The target is an Activator of Hsp90 ATPase homologue 1/2-like C-terminal domain-containing protein from the Bacteroidota/Chlorobiota group: MSDSIKLTATIPVTPKVVYNAWLNKDEHSAFTKSKAEITKQLHSNFSAFDGYITGRIELLHMNKRIFLTWRTTDFTEDQPDSNVELFFHKVAKGTKIELIHSNLPEGTADKYKKEWKDNYFNLLKAYFGNK

The starting binder is an antibody Fv: VH: EVQLVQSGAEVKKPGASVKVSCKASGYGLKFVKLYWVRQAPGQGLEWIGEIKVRDGKTNFNEKFKSRATLTVDTSTSTAYLELSSLRSEDTAVYYCARGNAMQYWGQGTLVTVSS VL: DIQMTQSPSSLSASVGDRVTITCKASQNILRRLAWFQQKPGKAPKGLIRSANILLSGVPSRFSGSGSGTDFTLTISSLQPEDFATYYCQQNYKGTLTFGQGTKVEIK

The two are predicted to dock like this:
Amino acid sequence: MSDSIKLTATIPVTPKVVYNAWLNKDEHSAFTKSKAEITKQLHSNFSAFDGYITGRIELLHMNKRIFLTWRTTDFTEDQPDSNVELFFHKVAKGTKIELIHSNLPEGTADKYKKEWKDNYFNLLKAYFGNK
Amino acid sequence: EVQLVQSGAEVKKPGASVKVSCKASGYGLKFVKLYWVRQAPGQGLEWIGEIKVRDGKTNFNEKFKSRATLTVDTSTSTAYLELSSLRSEDTAVYYCARGNAMQYWGQGTLVTVSS
Amino acid sequence: DIQMTQSPSSLSASVGDRVTITCKASQNILRRLAWFQQKPGKAPKGLIRSANILLSGVPSRFSGSGSGTDFTLTISSLQPEDFATYYCQQNYKGTLTFGQGTKVEIK
Repeated sequence: MSDSIKLTATIPVTPKVVYNAWLNKDEHSAFTKSKAEITKQLHSNFSAFDGYITGRIELLHMNKRIFLTWRTTDFTEDQPDSNVELFFHKVAKGTKIELIHSNLPEGTADKYKKEWKDNYFNLLKAYFGNK
Repeated sequence: EVQLVQSGAEVKKPGASVKVSCKASGYGLKFVKLYWVRQAPGQGLEWIGEIKVRDGKTNFNEKFKSRATLTVDTSTSTAYLELSSLRSEDTAVYYCARGNAMQYWGQGTLVTVSS
Repeated sequence: DIQMTQSPSSLSASVGDRVTITCKASQNILRRLAWFQQKPGKAPKGLIRSANILLSGVPSRFSGSGSGTDFTLTISSLQPEDFATYYCQQNYKGTLTFGQGTKVEIK
């Protein structure tokens, strides 16, 4: 029994710019205004929001796709990591990010959908919207 | 850069209370959990408790639950530990910490309890 | 209550030595273990989380291993700045317990 999310957002920079900002600890920390630890390295562990989010990078397609495992401190010890795929599609206005977040704990999709919008997509729009 | 700056040393008599502050800077506190740990002279580390900034919820080591109070003032980014009914055994350096697996620590606050 | 027992309580080693410190939990804590370094007169500093994940800024000569009840911190080639006391800490199911510490002295 699990939940899933599908979301999109348009960010006004190229796929190269937003893909690499996501995978850079200093830029990820800057756009979230929270401490992130991440490197652009397959099978590496990452964290965001002072350790609220943790996971492991399982696939990197340069400028196109990130696949990672994902959990928060709200997961119980018995709940497995969820899975996140981010696709970076080039569009006229910049990049359409497509998010597929699967294997979430049952009943948590609405919570994390709101968190993705508030803590990532809206922050990315604000961060890059002034550039 | 994450920084935690604590209040200065305190000298207290048995039976009194102490309130130690921990001011956070660097990044936002939205999902931050702040931990409190103490270290008696020449001894190891002892967890006191923790507080989630987002909702103020606390979790304590049972040893301290009846005497310890944890609060956070988000307008000043300052966390507080208050420990009441002090005894000589409470003489220790008190630390605050934050980050993934308590990576970042304050400089510590010496509390001396003596008659 | 989960007890954490470190071995040895102290050791002396030379620069360049491989140093191994062990930590044993009184019950299964999965991989919910962290390692800390504390130099004399200073606050502790985090080294490793989740048994084997190096924290940012920690030299690669530090590594951790283990799961369940038996855990190891290894320093592959001891440096002069590694003179410190090392603590393990469990963070399983809402409680935190530190080991008693291992003092590493340079010969």

The site spans target loops (K33–K35, E37, F49–G51, D74, E77, D78), strands (N45, S47, Y52, T54) and helices (S29, K111, E115, N119). Numbering is sequential along each chain; binder residues are labelled heavy or light, and all others are the target's. Every structure and binding effect here is a model's prediction, not a measurement.

## Mutant 1: CDR-H3, L1 and L3

The edits are heavy N100I and light L30R/Y92H. Heavy N100 rests on G51, light L30 grazes E77, and light Y92 lies against E77. Introduced into the binder, they give improved predicted affinity, and this becomes the running best.

Heavy I100 stays on G51. Light R30 hydrogen-bonds to E77's backbone and salt-bridges D78, while light H92 and the backbone of light K93 hydrogen-bond to E77. Polar partners plausibly suit this acidic loop, though no edit is tested alone.

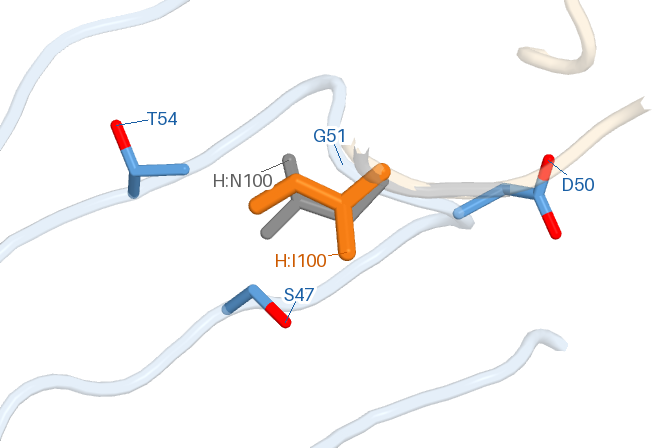
Heavy N100I beside S47, D50, G51 and T54, with the old side chain gray, the new one orange and target residues blue. Dashes in these pictures mark polar contacts in a single prediction; the text counts only contacts that most of the models share.

## Mutant 2: CDR-H1 and light framework

In heavy G28N with light R49Y, the glycine has a backbone hydrogen bond with K33, and the arginine brushes N45, F46 and T54. Against the running best, the pair likely wins on binding and is kept.

Heavy N28 retains the backbone bond, and light Y49 just skims N45. The contacts don't explain the gain.

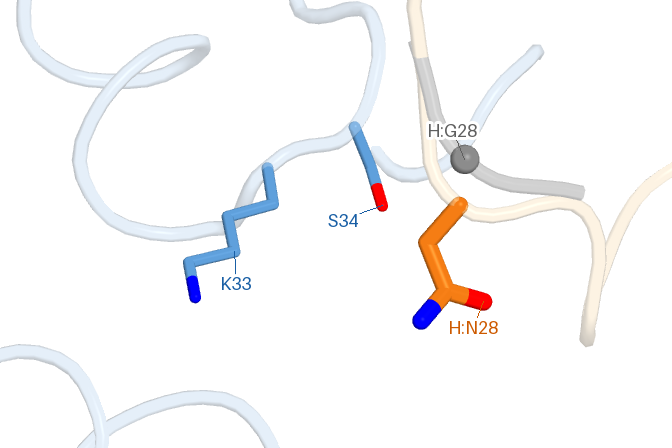
Heavy G28N beside K33 and S34.

## Mutant 3: CDR-H3 and L2

Next come heavy I100T/Y104N and light S56Y. Heavy I100 lightly touches S47, D50, G51 and T54, heavy Y104 grazes K35 and E37, and light S56 hydrogen-bonds to E37. There is reason to expect much weaker binding.

Heavy T100 bonds to G51's backbone, but heavy N104 has no steady contact, light Y56 meets E37 without a hydrogen bond, and light I53 leaves N45. These losses may outweigh new salt bridges elsewhere.

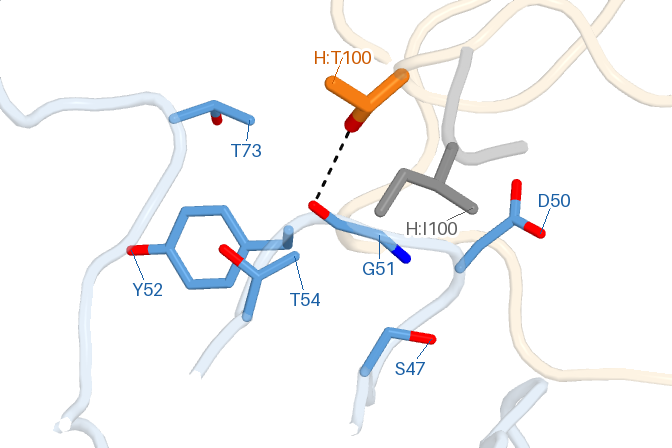
Heavy I100T among S47, D50, G51 and T54.

## Mutant 4: CDR-H1 and H2

Heavy N28D/G56F changes the asparagine bonded to K33's backbone and a glycine with no steady target contact. The variant shows better predicted binding and becomes the running best.

Heavy D28 keeps the bond and now also nestles against K33, perhaps helped by their opposite charges. Heavy F56 finds no lasting partner, so its contribution is unclear.

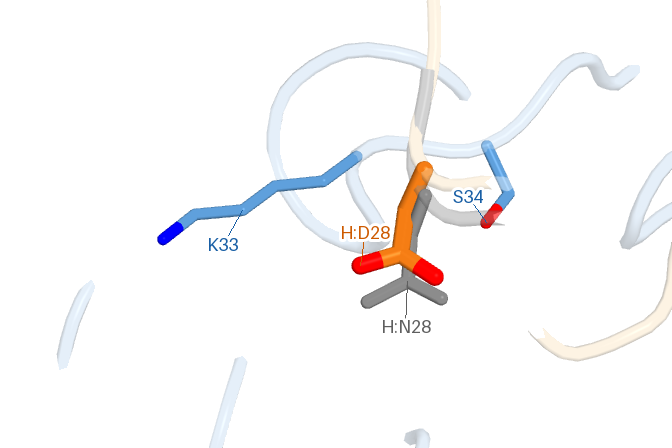
Heavy N28D beside K33 and S34.

## Mutant 5: CDR-H2, H3 and L2

The edits are heavy R54T/G99K and light I53V. Heavy R54 salt-bridges D74 and hydrogen-bonds to Y52, though it sits near the like-charged K111. Heavy G99's backbone bonds to D50, and light I53 leans on N45. Together the edits severely compromise predicted affinity.

The model cannot place this binder confidently. Losing the arginine's bonds or crowding the glycine's spot could be responsible.

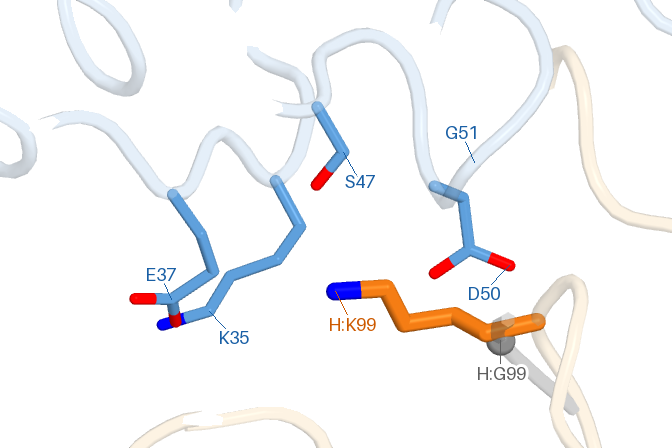
Heavy G99K, overlaid on the earlier design's pose, near S47, D50 and G51.

## Mutant 6: CDR-H1 and H2

Heavy F31Y/R54G alters the ring lying against F49, Y52 and N119, and the arginine bridging to D74. Against the running best, it likely loses on binding.

Heavy Y31 preserves the ring's contacts, reaches E115 and hydrogen-bonds to N119. Heavy G54 loses touch with the target, and heavy K52 pairs with D74 instead. The missing arginine is the likelier cost.

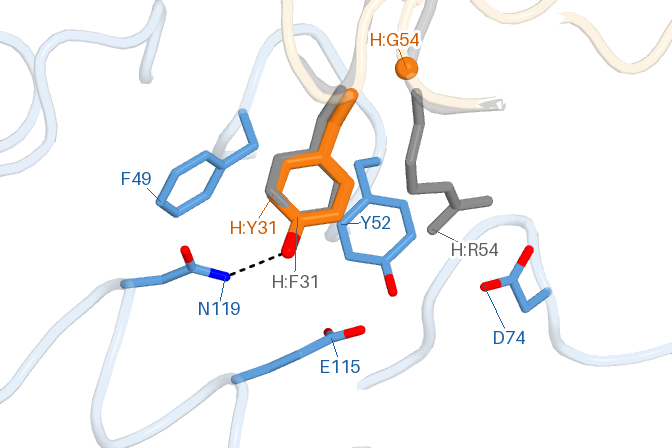
Heavy F31Y/R54G with F49, Y52, D74, E115 and N119.

## Mutant 7: CDR-H1, H3 and L3

Heavy F31K/Y104P comes with light K93N. Heavy F31 sits on F49, Y52 and N119, heavy Y104 skims K35 and E37, and light K93's backbone bonds to E77. Binding is expected to be far weaker.

No reliable pose emerges. A charged lysine probably suits the aromatic patch poorly, and proline may distort CDR-H3.

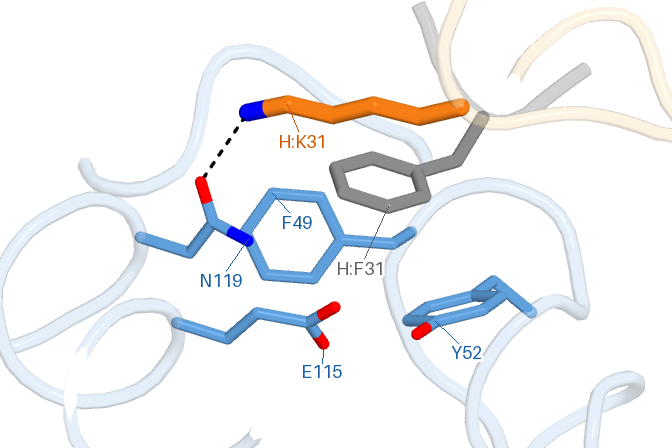
Heavy F31K near F49, Y52, E115 and N119.

## Mutant 8: CDR-H1 and H3

In heavy D28N/V32L/I100D, the original residues lie against K33, against D50, and across S47, G51 and T54, respectively. The variant shows much poorer predicted binding.

Its placement is uncertain. Heavy N28 has been tolerated before, so suspicion falls on the larger leucine and on an aspartate brought near the acidic D50.

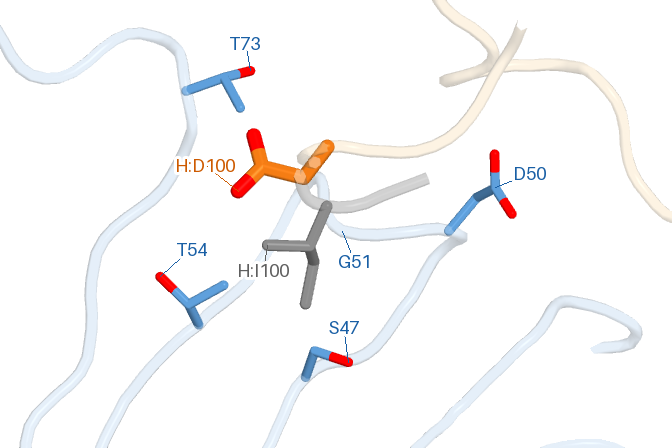
Heavy I100D near S47, D50, G51 and T54.

## Mutant 9: CDR-H1 and H2

Heavy Y27W/F31V/R54I replaces the tyrosine spanning S29 and K33–K35, the phenylalanine on F49 and Y52, and D74's arginine partner. Introduced into the binder, it sharply lowers predicted affinity.

The model settles on no trustworthy arrangement, perhaps because these well-connected positions all change at once.

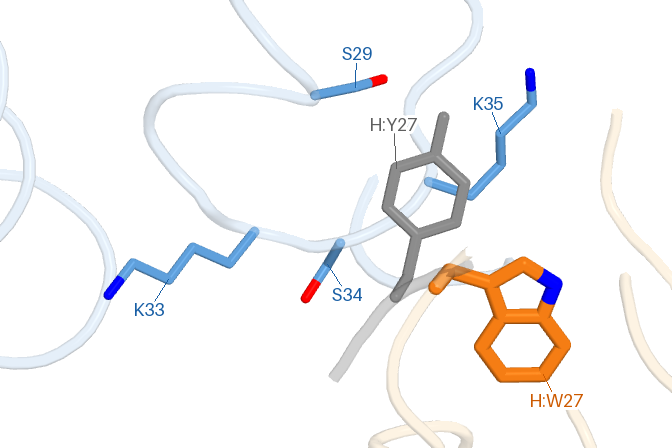
Heavy Y27W, overlaid on the earlier design's pose, with S29, K33, S34 and K35.

## Mutant 10: CDR-H2 and H3

Heavy R54H/I100K edits the arginine holding Y52 and D74, and the isoleucine covering S47, G51 and T54. Against the running best, it likely loses by a wide margin.

Heavy H54 meets Y52 and hydrogen-bonds to D74, but forms no salt bridge. Heavy K100 keeps S47 and T54 while leaving G51, and light R30 loses its bond to E77. Lysine may be a poor match for this uncharged surface.

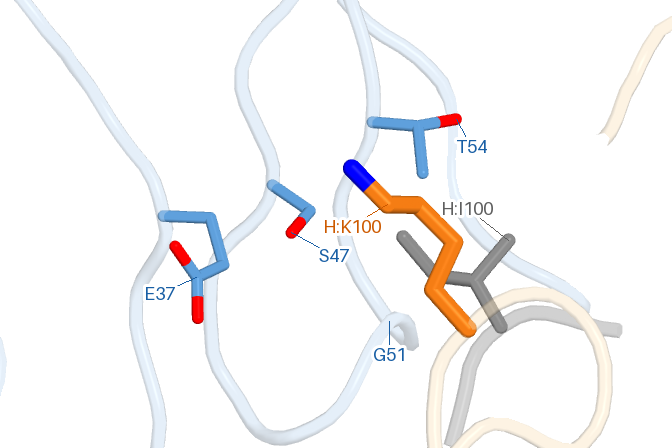
Heavy I100K near E37, S47, G51 and T54.

## Mutant 11: CDR-H1 and H3

Heavy V32I/I100M/Y104W changes the valine on D50, the isoleucine on S47, G51 and T54, and the tyrosine brushing K35 and E37. There is reason to expect far weaker binding.

Heavy I32 still meets D50, but heavy M100 misses S47, heavy W104 only grazes K35, and heavy D28 no longer nestles against K33. The losses look modest for such a drop; shape may matter as much as hydrophobicity.

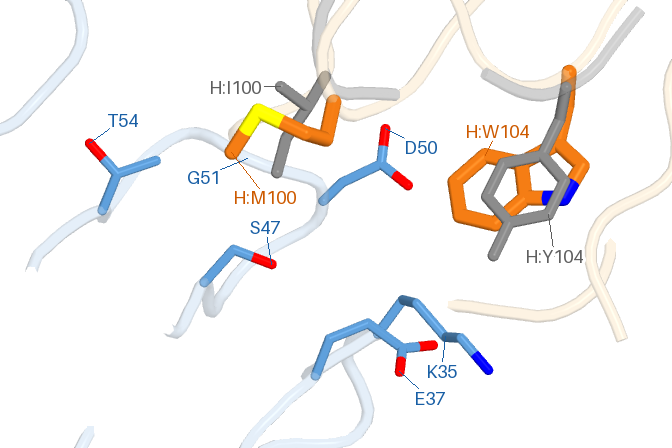
Heavy I100M/Y104W with K35, E37, S47, G51 and T54.

## Mutant 12: CDR-H1 and H3

Heavy Y27F/Y104Q swaps the tyrosine lying along S29 and K33–K35 and the one skimming K35 and E37. The variant shows much poorer modelled binding.

Heavy F27 hardly reaches K33, heavy Q104 has no steady contact, and heavy V2 comes away from K35. The hydroxyl of heavy Y27 may help seat its ring, although the second edit clouds that inference.

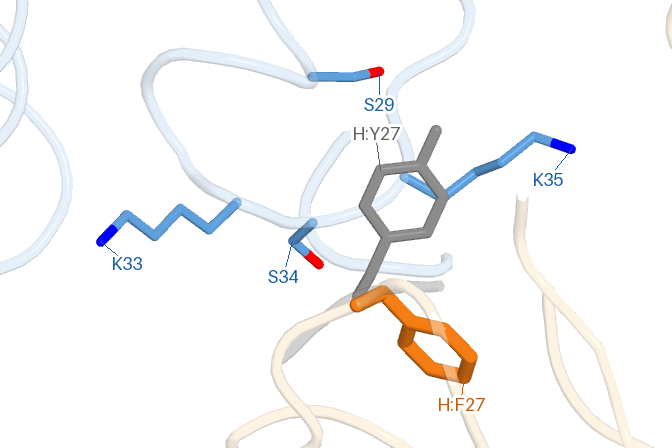
Heavy Y27F with S29, K33, S34 and K35.

## Mutant 13: CDR-H2, L1 and L2

Heavy R54L joins light R30I/S56Y. The old residues bond to Y52 and D74, to E77 and D78, and to E37, respectively. The edits give a badly compromised predicted affinity.

Heavy L54 disengages, light I30 merely brushes E77, and light Y56 rests on K25 and E37 without the hydrogen bond. Taking polar partners from these acidic residues is the probable cost, even with heavy K52 and Y104 stepping in.

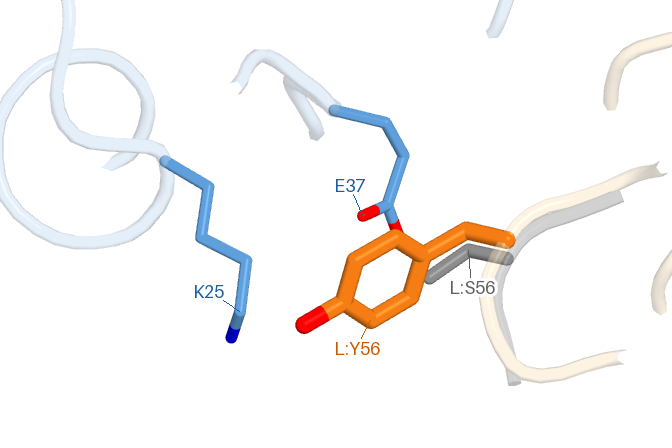
Light S56Y with K25 and E37.

## Mutant 14: CDR-H1

Heavy Y27V/F31L replaces the rings on S29 and K33–K35 and on F49, Y52 and N119. Against the running best, it likely loses heavily.

Heavy V27 only skims K33, and heavy L31 keeps F49 and Y52 but loses N119. Smaller aliphatic side chains apparently cannot cover the same ground.

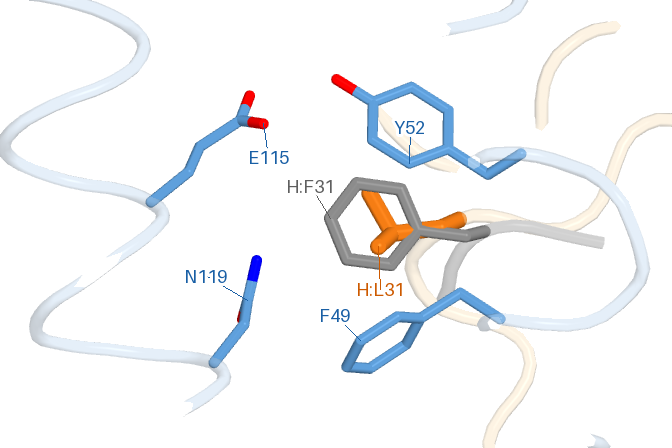
Heavy F31L with F49, Y52, E115 and N119.

## Mutant 15: CDR-H1 and H2

Heavy V32F/R54M changes the valine against D50 and the arginine bonded to Y52 and D74. Much weaker binding is expected.

Heavy F32 still touches D50, and heavy M54 lies against Y52 without bonding to it or to D74. Heavy K52 again takes up D74, seemingly an inadequate substitute, though the added bulk may also hurt.

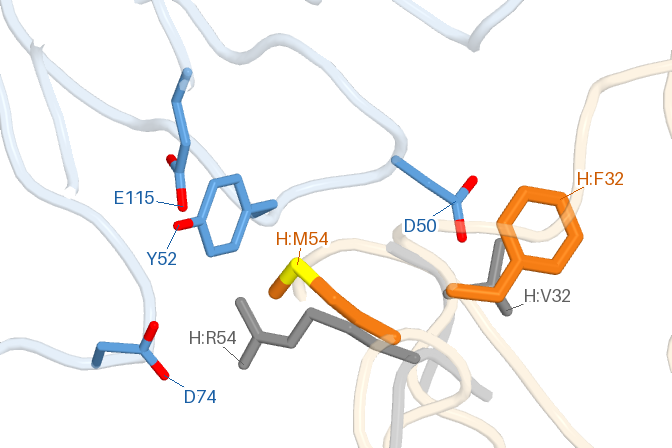
Heavy R54M/V32F with D50, Y52, D74 and E115.

## Mutant 16: CDR-H1 and H3

Heavy F31S/Y104F edits the ring on F49, Y52 and N119 and the tyrosine grazing K35 and E37. The variant shows far poorer predicted binding.

The model finds no convincing pose. Serine is probably too small to cover the aromatic patch.

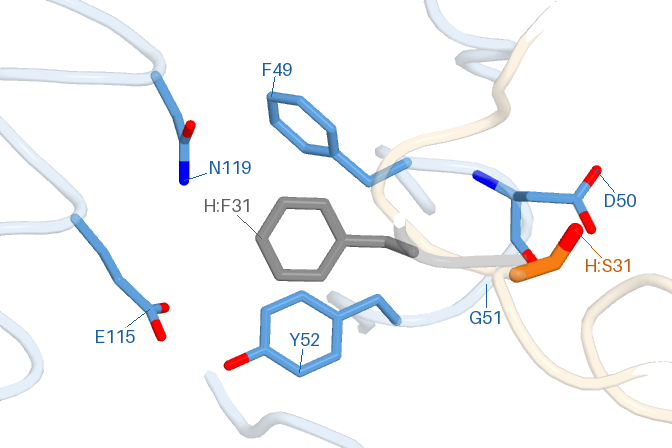
Heavy F31S, overlaid on the earlier design's pose, near F49, Y52 and N119.

## Mutant 17: CDR-H3, L1 and L2

Heavy Y104F comes with light R32S/I53M. Heavy Y104 brushes K35 and E37, light R32 salt-bridges E77, and light I53 rests on N45. Introduced into the binder, the edits lower predicted affinity.

Heavy F104 skims K35 and light M53 keeps N45, while light S32 offers E77 just a hydrogen bond. The lost charge pair is a plausible cause.

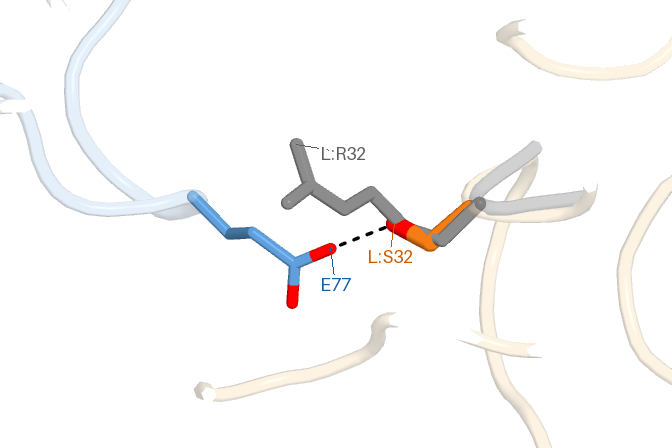
Light R32S with E77.

## What this target wants

The best design is mutant 4, which carries heavy G28D/G56F/N100I and light L30R/R49Y/Y92H and is predicted to bind far better than the start: VH: EVQLVQSGAEVKKPGASVKVSCKASGYDLKFVKLYWVRQAPGQGLEWIGEIKVRDFKTNFNEKFKSRATLTVDTSTSTAYLELSSLRSEDTAVYYCARGIAMQYWGQGTLVTVSS VL: DIQMTQSPSSLSASVGDRVTITCKASQNIRRRLAWFQQKPGKAPKGLIYSANILLSGVPSRFSGSGSGTDFTLTISSLQPEDFATYYCQQNHKGTLTFGQGTKVEIK

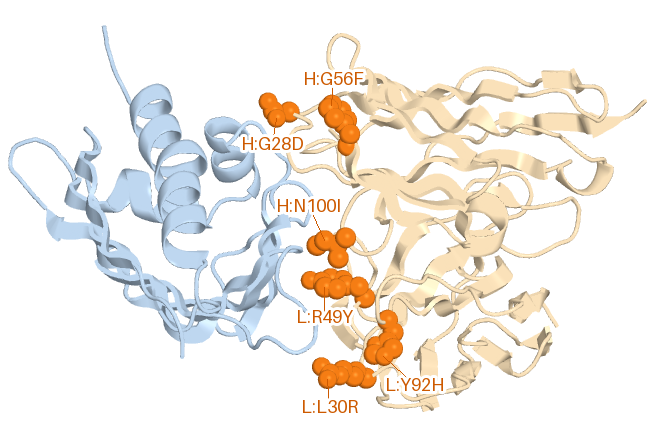
The whole final complex, with the target pale blue, the binder pale orange and side chains that differ from the start as orange spheres.

Since edits always come in groups, single-position preferences are inferences. The predictions favor aromatic anchors in CDR-H1: heavy Y27 along S29 and K33–K35, and heavy F31 on F49, Y52 and N119. Around D50, they favor compact heavy V32 and G99, the salt bridge from heavy R98, and heavy I100 across S47, G51 and T54. Heavy D28 appears to suit K33.

The target's other acidic residues seem to want charged or polar partners: heavy R54 for D74, light R30, R32 and H92 for the E77–D78 loop, and light S56 for E37.

The predictions argue against removing those arginines, giving up the CDR-H1 rings, enlarging heavy V32, or putting a charge at heavy 100. Heavy Y104 is also best left alone: it makes little contact, yet every mutant that changes it is predicted to bind less well.